This target is a TonB C-terminal domain-containing protein from an unclassified Flavobacterium; in well-studied bacteria, domains of this family help pass energy to transporters in the outer membrane. The sequence below may be one domain of it.

Target sequence: MKNLLLSLSLLLSLTALSQEKGIETEIANASFQTVPETDNTIYNTPELRPEFPGGITAFLQFVSTRFVTPATTEAINGNLLVTFVIEKDGTLTDIKVLRDLGFGTGQEAVRVLQQSPKWKAGIQNGRPVRTRFSLPIRIVTTPDTPAETGK

The site combines three kinds of surface. A helix offers Ile56, Leu60 and Val63. Strands supply Leu81, Arg99 and the run from Arg132 to Ile139, which mixes greasy side chains with exposed backbone. Loops add Thr45 to Arg49, Phe67 and Glu148. A binder therefore meets oily patches edged by positive charge.

The binder is a minibinder of 75 residues.

Starting design: NDEPLTEEQKEQFIDMLVEMKKFYMEQLKKGKKPKFFFDKEWMKEFHKMQYGNENGFEEIYKRFKKKYKEYKKKQ

Co-folded model of the target and the binder:
Amino acid sequence: MKNLLLSLSLLLSLTALSQEKGIETEIANASFQTVPETDNTIYNTPELRPEFPGGITAFLQFVSTRFVTPATTEAINGNLLVTFVIEKDGTLTDIKVLRDLGFGTGQEAVRVLQQSPKWKAGIQNGRPVRTRFSLPIRIVTTPDTPAETGK
Amino acid sequence: NDEPLTEEQKEQFIDMLVEMKKFYMEQLKKGKKPKFFFDKEWMKEFHKMQYGNENGFEEIYKRFKKKYKEYKKKQ
Repeated sequence: MKNLLLSLSLLLSLTALSQEKGIETEIANASFQTVPETDNTIYNTPELRPEFPGGITAFLQFVSTRFVTPATTEAINGNLLVTFVIEKDGTLTDIKVLRDLGFGTGQEAVRVLQQSPKWKAGIQNGRPVRTRFSLPIRIVTTPDTPAETGK
Repeated sequence: NDEPLTEEQKEQFIDMLVEMKKFYMEQLKKGKKPKFFFDKEWMKEFHKMQYGNENGFEEIYKRFKKKYKEYKKKQ
């Protein structure tokens, strides 16, 4: 390509600097608009998924070392369902328990996730986006001698 | 949203399932009892939670099993 591709698209980007006078006029007019991006869409399947520091295995380690399975008076064998949003800055928000198994298991999941370090945000169209991540946590308990302590 | 997953999105999810299985099996080799159980039913529920439905799960599970089996053969 001669310079035509450069003159059409990259002339705008090449002259963005010394065209900062022309583009500064547009950017001064458009920097009239430091309007924050208002795309608050929560993606379920962004082009690149968000990532815990050290990857999914580090996340599993983080949860499993911190999640304290509570004592239960009945056997539990089920999936605690938790969902949360990884924000554009990597913080976790909107932590919800979609299926609680009782005995404080849902509250414990929330407590653990609130301790999360920042993630790398999901990417859509080259930009960080809000992403929903959902995780079933299998809880299996055998009651500690609760019948023997039935005072 | 019911849009079909792209092949790249499916592959990302399958790769994540493989990494989760690797982690689980390494914990078992170390004599630990990890809290996460990655059986087929768990994976189906994880898929449903991520994508809002079970459509295409059997394909993803089959591809996951094949990819994990290939990983194991290279060990």

Its helix 1 runs along the target's helix and the loop near Arg49. A binder loop around Phe36 reaches between the target's helix and strand, and helix 2 lies against the strands. Structures and outcomes alike are computed: a model scores predicted interfaces, and nothing here has been measured. Each variant below is compared with the working design, the best one so far.

### Variant 1: positions 16, 35 and 37

How do Met16→Glu, Lys35→Leu and Phe37→Pro, made together, affect how well the binder recognises the target? Recognition is predicted to suffer, so the starting design remains the working design. Glu16 gains a salt bridge with the target's Arg49 but loses Met16's contact with Phe133. Leu35 reaches the target's Ile137, while Lys35's hydrogen bond to the backbone of Ser64 goes. Pro37 still meets Arg138 but no longer Val140. Elsewhere, binder residues Trp42 and Met49 both lose Leu135. With three changes at once, the contacts can't say which one costs.

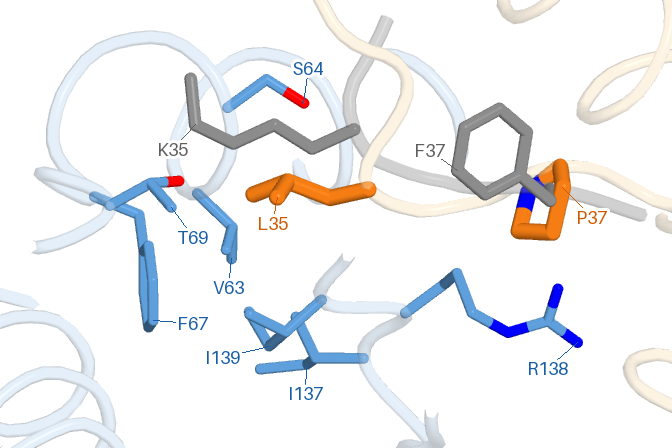
Close-up of Lys35→Leu and Phe37→Pro near target residues Phe67, Ile137 and Arg138, with the old side chains gray, the new ones orange and the target's residues blue. In every panel, a dashed line is a polar contact in that particular model; the text counts only contacts that most of the models share.

### Variant 2: position 23

Would the binder bind better or worse after Phe23→Leu? Worse, according to the model, and the change is dropped. Phe23 sits on helix 1 against the target's Thr57, Leu60 and Gln61, and Leu23 touches the same three. Leucine is smaller and has no aromatic ring, so it probably fills this patch less fully. Nearby, binder residues Met16 and Phe46 both lose the target's Phe133.

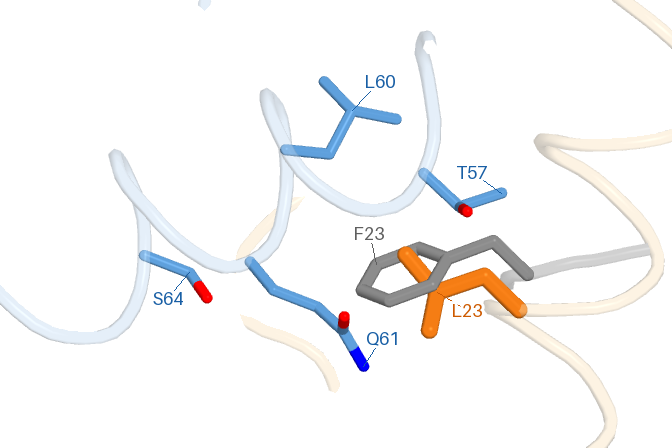
Close-up of Phe23→Leu beside target residues Thr57, Leu60, Gln61 and Ser64.

### Variant 3: positions 36, 46 and 49

Is binding to the target worse or better with Phe36→Ile, Phe46→Met and Met49→His? Worse, by prediction, and the working design stands. Phe36 had been in touch with five target residues: Leu60, Val63, Ser64, Leu135 and Ile137. Ile36 holds none of them steadily. Met46 keeps Phe133 and Pro136 but not Ser134, and His49 keeps only Leu81. The emptied pocket around position 36 is the most striking loss, perhaps because isoleucine is smaller than phenylalanine, but the three changes can't be separated.

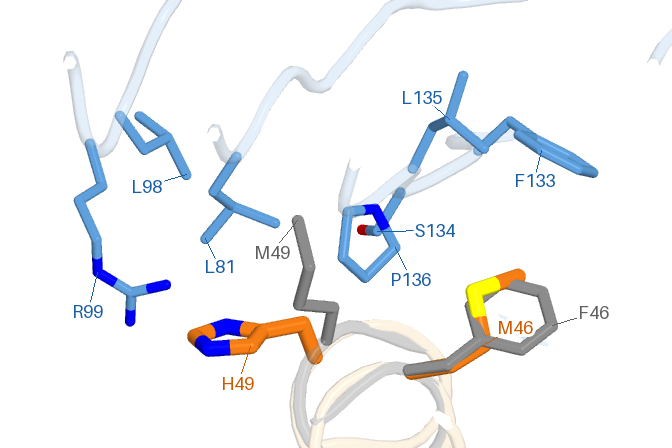
Close-up of Phe46→Met and Met49→His near target residues Leu81, Phe133, Ser134, Leu135 and Pro136.

### Variant 4: position 36

What does Phe36→Leu do to complex formation with the target? Complex formation is predicted to be disfavoured, and Phe36 stays. This time the change is alone. Of the five target residues Phe36 touched, Leu36 keeps only Val63. The likely reason is size: leucine lacks the broad ring that spans the target's helix and strand. Gln12 on the binder also loses its hydrogen bonds to the backbone of the target's Glu47 and Arg49.

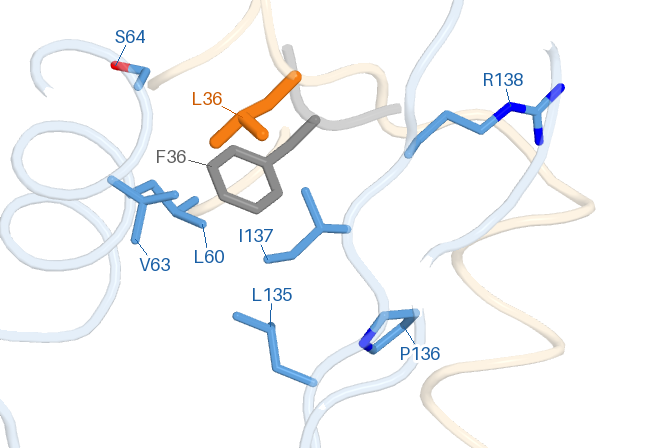
Close-up of Phe36→Leu among target residues Leu60, Val63, Ser64, Leu135 and Ile137.

### Variant 5: position 46

How does Phe46→His alter the binder's recognition of the target? Recognition is expected to suffer, so the working design is unchanged. On helix 2, Phe46 lies against the target's Phe133, Ser134 and Pro136. His46 makes a hydrogen bond to the backbone of Ser134 and still meets Pro136, but loses Phe133. Histidine is more polar than phenylalanine, which may suit this oily spot less well. The whole binder also shifts in the model, so some of the effect may arise elsewhere.

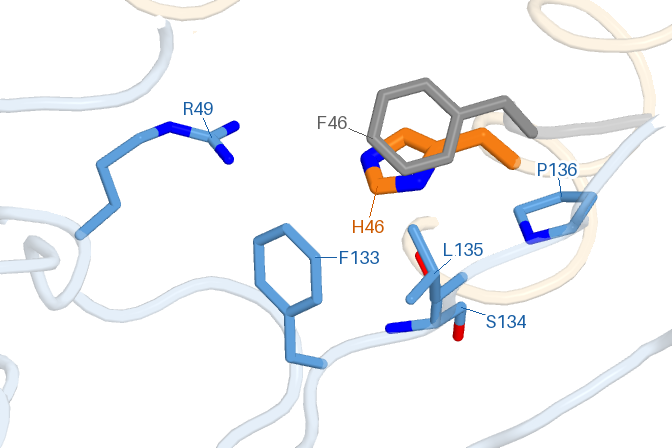
Close-up of Phe46→His near target residues Arg49, Phe133, Ser134, Leu135 and Pro136.

### Variant 6: positions 16, 38 and 46

Would the binder bind better or worse after Met16→Leu, Phe38→Trp and Phe46→Asp? Much worse, the model predicts, and all three changes are set aside. In the working design, Met16 touches the target's Arg49, Ile56 and Phe133, Phe38 touches Leu60, and Phe46 covers Phe133, Ser134 and Pro136. For the variant, the model can't settle on a trustworthy arrangement, so there are no new contacts to read. Asp46 puts a negative charge where an oily ring had been, a plausible contributor but not an isolated one.

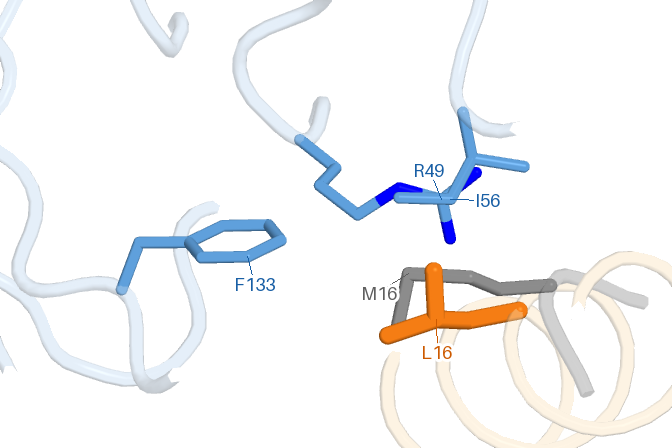
Close-up of Met16→Leu near target residues Arg49, Ile56 and Phe133.

### Variant 7: positions 19, 35 and 38

Is binding to the target worse or better with Glu19→Lys, Lys35→Leu and Phe38→Ala? Better, by prediction, and this variant becomes the working design. Lys19 still rests against the target's Ile56. Leu35 keeps Phe67, adds Ile137 and pairs backbone to backbone with Arg138, in place of Lys35's hydrogen bond to the backbone of Ser64. Ala38 gives up Phe38's contact with Leu60, and Asp39 loses its salt bridge with Arg138. Oily Leu35 plausibly suits its oily neighbours, but the gain belongs to the three changes jointly.

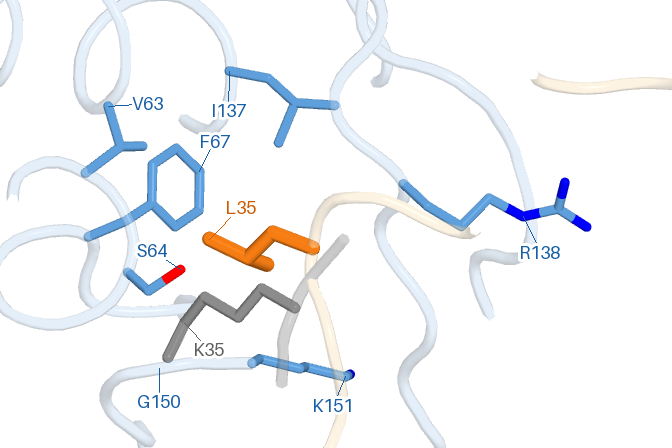
Close-up of Lys35→Leu near target residues Val63, Phe67, Ile137 and Arg138.

### Variant 8: positions 19, 33 and 36

What is the effect of Lys19→Thr, Lys33→Ser and Phe36→Leu on complex formation with the target? Complex formation is predicted to be strongly disfavoured, and the working design keeps its two lysines and Phe36. Thr19 still meets the target's Ile56, and position 33 has no steady contact before or after. Leu36 holds Leu60 and Leu135 and swaps Val63 for Ile137. Binder residues Trp42 and Phe46 lose Leu135 and Phe133 respectively. The smaller side chain at 36 may contribute, as it did alone, but these contacts don't explain so large a drop.

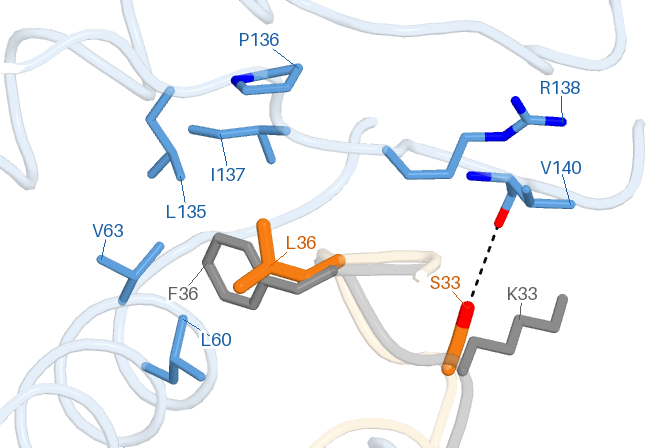
Close-up of Lys33→Ser and Phe36→Leu near target residues Leu60, Val63, Leu135 and Ile137.

### Variant 9: positions 12, 34 and 49

How do Gln12→Tyr, Pro34→Tyr and Met49→His together change recognition of the target? Recognition is predicted to suffer badly, and none of them is kept. Tyr12 still lies against the target's Arg49 but loses Gln12's hydrogen bonds to the backbone of Glu47 and Arg49. Tyr34 only skims Thr69 and Arg138. His49 keeps Leu81 and makes a hydrogen bond from its own backbone to Ser134, but gives up Leu135 and Pro136. Contacts thin out at two positions, and nothing shows which loss weighs more.

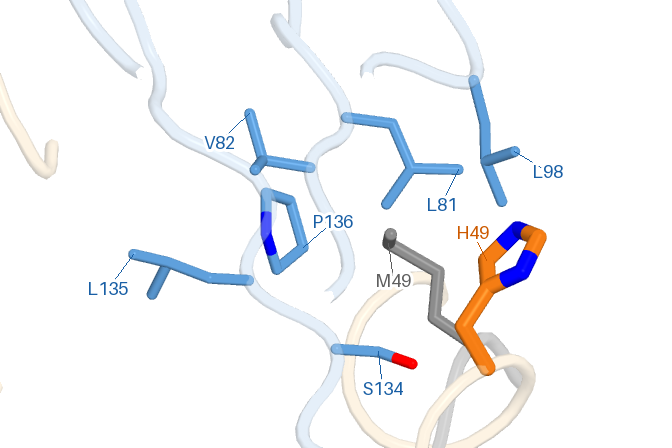
Close-up of Met49→His near target residues Leu81, Ser134, Leu135 and Pro136.

### Variant 10: positions 16, 33 and 45

Would the binder bind better or worse after Met16→Ala, Lys33→Arg and Glu45→Lys? Much worse, in the model's estimate, and the working design is retained. Ala16 is left with a glancing contact to the target's Ile56. Arg33 gains a salt bridge with Glu148. Glu45 had bridged to Arg99 and made a hydrogen bond to Asn79; Lys45 has neither, and only rests against Asn79 and Pro136. A positive lysine near positive Arg99 is probably unwelcome, though the other two changes share the result.

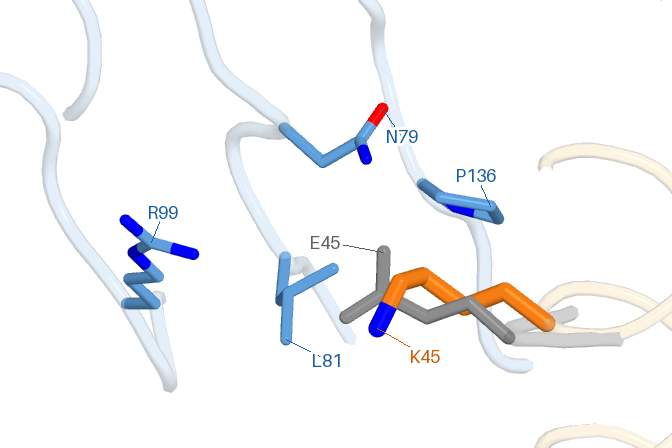
Close-up of Glu45→Lys near target residues Asn79, Leu81, Arg99 and Pro136.

### Variant 11: positions 1, 23 and 35

Is binding to the target worse or better with Asn1→Thr, Phe23→Lys and Leu35→Phe? Far worse, by prediction, and the changes go no further. The binder moves to a different position. Lys23 has no steady contact, and Phe35 takes over the target's Leu60, Gln61 and Ser64, the very residues Phe23 had covered. Leu35's contacts with Phe67, Ile137 and Arg138 vanish, while Thr1 just reaches Thr45. Charged lysine probably fits the patch at Leu60 poorly, but the changes remain entangled.

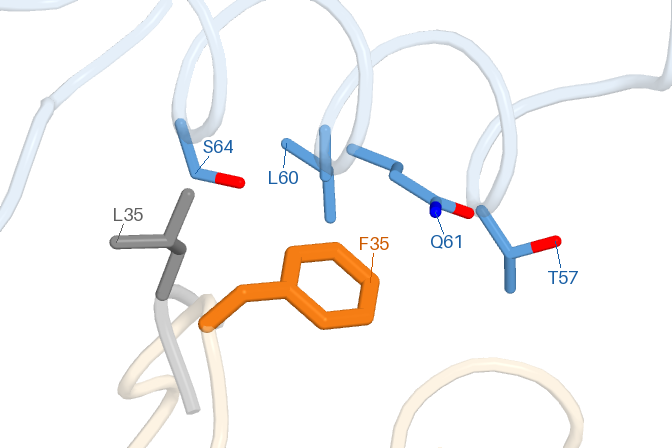
Close-up of Leu35→Phe near target residues Thr57, Leu60, Gln61 and Ser64, with the old binder laid onto the new pose.

### Variant 12: position 35

What does Leu35→Val do to complex formation with the target? Complex formation is predicted to be disfavoured, so Leu35 remains. Yet the listed contacts are identical: both side chains meet the target's Phe67 and Ile137, and both residues pair backbone to backbone with Arg138. The contacts therefore don't explain the result. Valine is smaller than leucine, so it may simply fill the space less well.

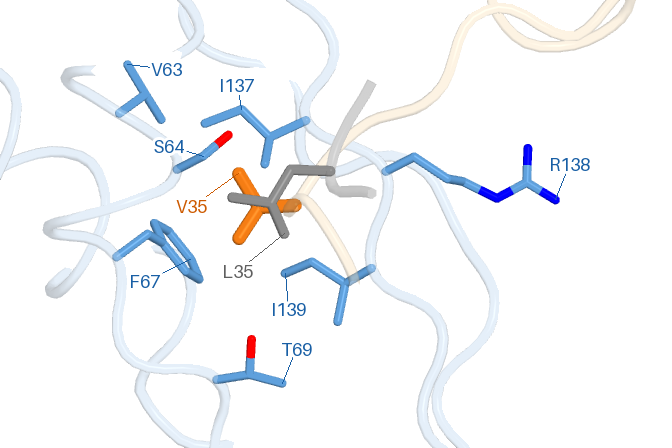
Close-up of Leu35→Val near target residues Val63, Phe67, Ile137 and Arg138.

### Variant 13: position 37

How does Phe37→Pro affect the binder's recognition of the target? Recognition is predicted to improve, and Pro37 joins the working design. Both residues rest against the target's Arg138. Around them, binder residue Phe36 gains Ile137 and Phe23 loses Ser64. The change is alone, so the predicted gain is its own, but such a small exchange of contacts doesn't explain it.

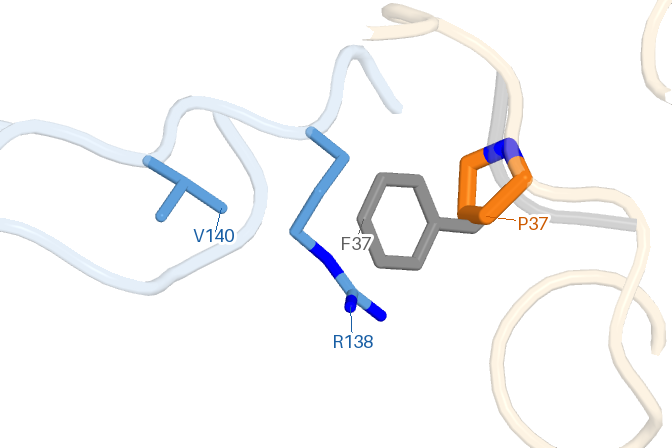
Close-up of Phe37→Pro near target residues Arg138 and Val140.

### Variant 14: position 49

Would the binder bind better or worse after Met49→Gly? Neither; the model expects it to be about the same, and the working design keeps Met49. That is surprising on paper, because Met49 touches the target's Leu81, Ser134, Leu135 and Pro136, while Gly49 has only a fleeting contact with Ser134. Trp42 and Phe46 also lose Leu135. In return, Asp39 forms a salt bridge with Arg138 and Gln50 a hydrogen bond with Arg49. These polar gains may offset the oily losses.

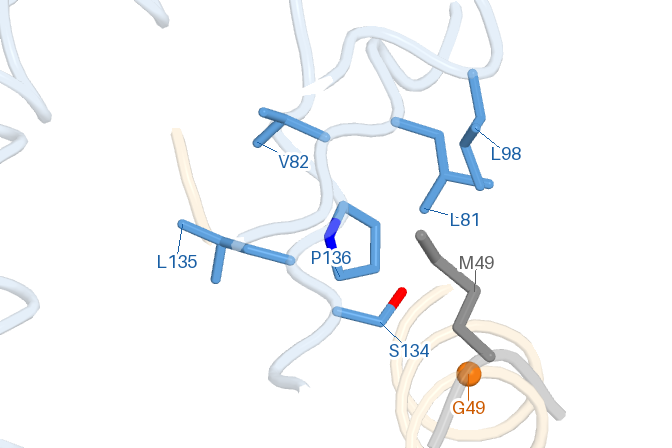
Close-up of Met49→Gly near target residues Leu81, Ser134, Leu135 and Pro136.

### Variant 15: position 12

Is binding to the target worse or better with Gln12→Asn? Neither; it is predicted to be much the same, and Gln12 stays. Gln12 makes hydrogen bonds to the backbone of the target's Glu47 and Arg49 and rests against Leu48 and Arg49. Asparagine is shorter, which probably explains why Asn12 retains just a light contact with Arg49. In this model, then, those hydrogen bonds look dispensable.

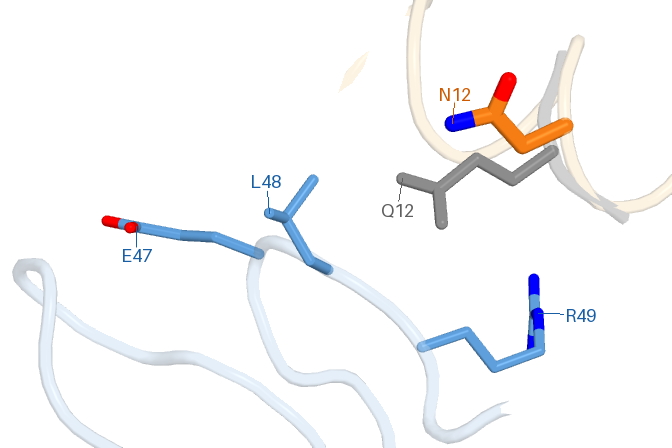
Close-up of Gln12→Asn near target residues Glu47, Leu48 and Arg49.

### Variant 16: positions 35, 36 and 37

What do Leu35→Lys, Phe36→Gly and Pro37→Phe do to complex formation with the target? Complex formation is predicted to be strongly disfavoured, and the working design is untouched. The model finds no arrangement it can trust, so the new contacts are unknown. Lys35 and Phe37 restore the starting residues; Gly36 is new. It removes the ring that met the target's Leu60, Val63, Leu135 and Ile137, a likely part of the trouble, though not a proven one.

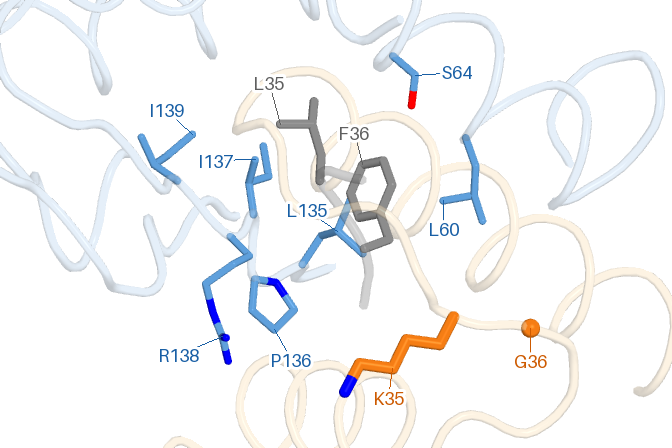
Close-up of Leu35→Lys and Phe36→Gly near target residues Leu60, Leu135, Ile137 and Arg138, with the variant laid onto the earlier design's pose.

### Variant 17: positions 16, 26 and 49

How do Met16→Glu, Glu26→Asn and Met49→Gly together affect recognition of the target? Recognition is predicted to look essentially the same, so the working design carries on unaltered. Glu16 forms a salt bridge with the target's Arg49 and still meets Ile56. Position 26 has no steady contact either way, and Gly49 merely brushes Ser134. Gln12 loses both backbone hydrogen bonds, while Gln9 gains one to the backbone of Pro46 and Asp39 a salt bridge with Arg138. New polar contacts may balance the losses.

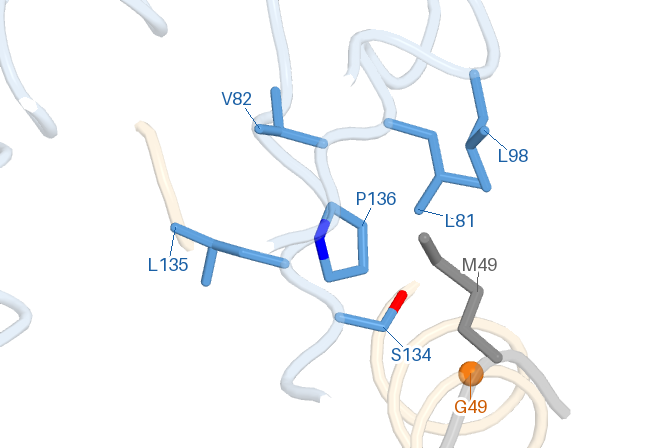
Close-up of Met49→Gly near target residues Leu81, Ser134, Leu135 and Pro136.

### Variant 18: position 16

Would the binder bind better or worse after Met16→Glu? Neither, apparently; the prediction is about level, and Met16 is kept. Glu16 still lies against the target's Arg49 and Ile56 and adds a salt bridge with Arg49. Opposite charges probably make up for the lost oily side chain. Gln9 gains a hydrogen bond to the backbone of Pro46, while Gln12 loses its own to that of Glu47 and Trp42 loses Leu135.

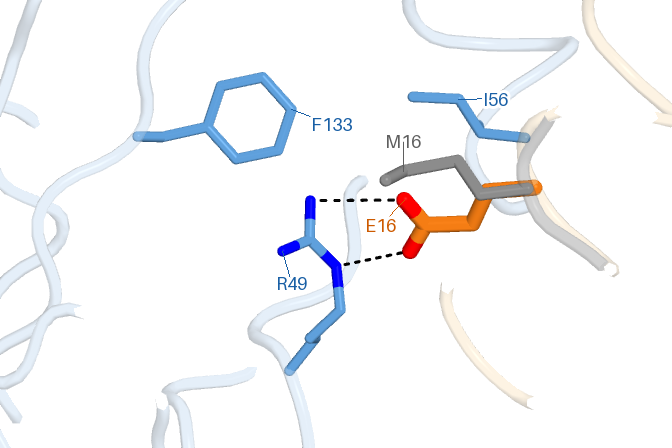
Close-up of Met16→Glu near target residues Arg49, Ile56 and Phe133.

### Variant 19: position 45

Is binding to the target worse or better with Glu45→Leu? Far worse, by prediction, and Glu45 stays. Glu45 has a salt bridge with the target's Arg99, a hydrogen bond with Asn79, and contact with Leu81 and Pro136. Leu45 has no steady contact at all. Leucine carries no charge to pair with Arg99, which probably matters here. The binder also shifts, and Gln9 and Gln12 lose their hydrogen bonds to the target's loop.

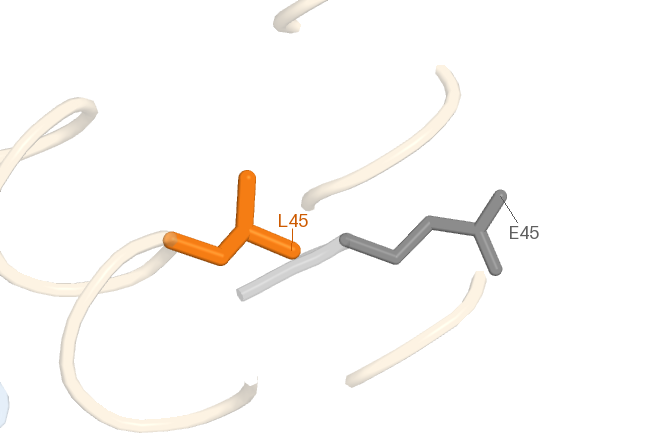
Close-up of Glu45→Leu, with the old binder laid onto the new pose and no target residue near enough to be drawn.

### The finished design

The best design is the one that entered the last comparison. It differs from the start by Glu19→Lys, Lys35→Leu, Phe37→Pro and Phe38→Ala, and its predicted binding is far better than the starting design's.

Final design: NDEPLTEEQKEQFIDMLVKMKKFYMEQLKKGKKPLFPADKEWMKEFHKMQYGNENGFEEIYKRFKKKYKEYKKKQ

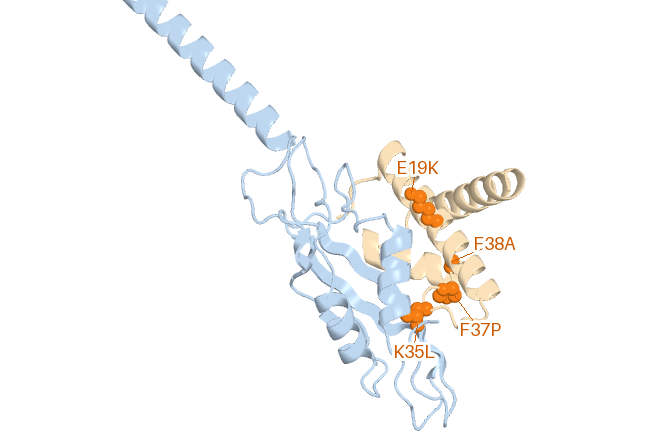
The whole final complex, with the target pale blue, the binder pale orange and the side chains that differ from the start shown as orange spheres.

### What this target wants from a binder

The predictions favor aromatic bulk where the binder meets the target's oily helix and strands. Phe23 and Phe36 each lose ground when leucine alone replaces them, and Phe46 does when histidine does. Every other replacement tried at these positions also falls behind, though always in company.

At position 45 they favor a negative charge facing Arg99: leucine alone is far worse, and lysine fares badly within a group. Position 35 favors leucine over valine, beside Phe67 and Ile137; lysine and phenylalanine there appear only in losing groups once leucine is in place. Proline at 37 helps on its own in the improved design, for reasons the contacts don't show. Lys19 and Ala38 arrived with Leu35, so their separate worth is unknown.

Other positions look more forgiving. Glutamate at 16, asparagine at 12 and glycine at 49 each leave the prediction about level, so a long list of contacts doesn't prove that a residue is essential. Tyrosine at 12 and histidine at 49 appear only in losing groups, which is reason for caution rather than a verdict.

What to avoid, then, is shrinking or charging the aromatic anchors, and removing the negative charge near Arg99. Whether any of these designs truly binds is still unknown.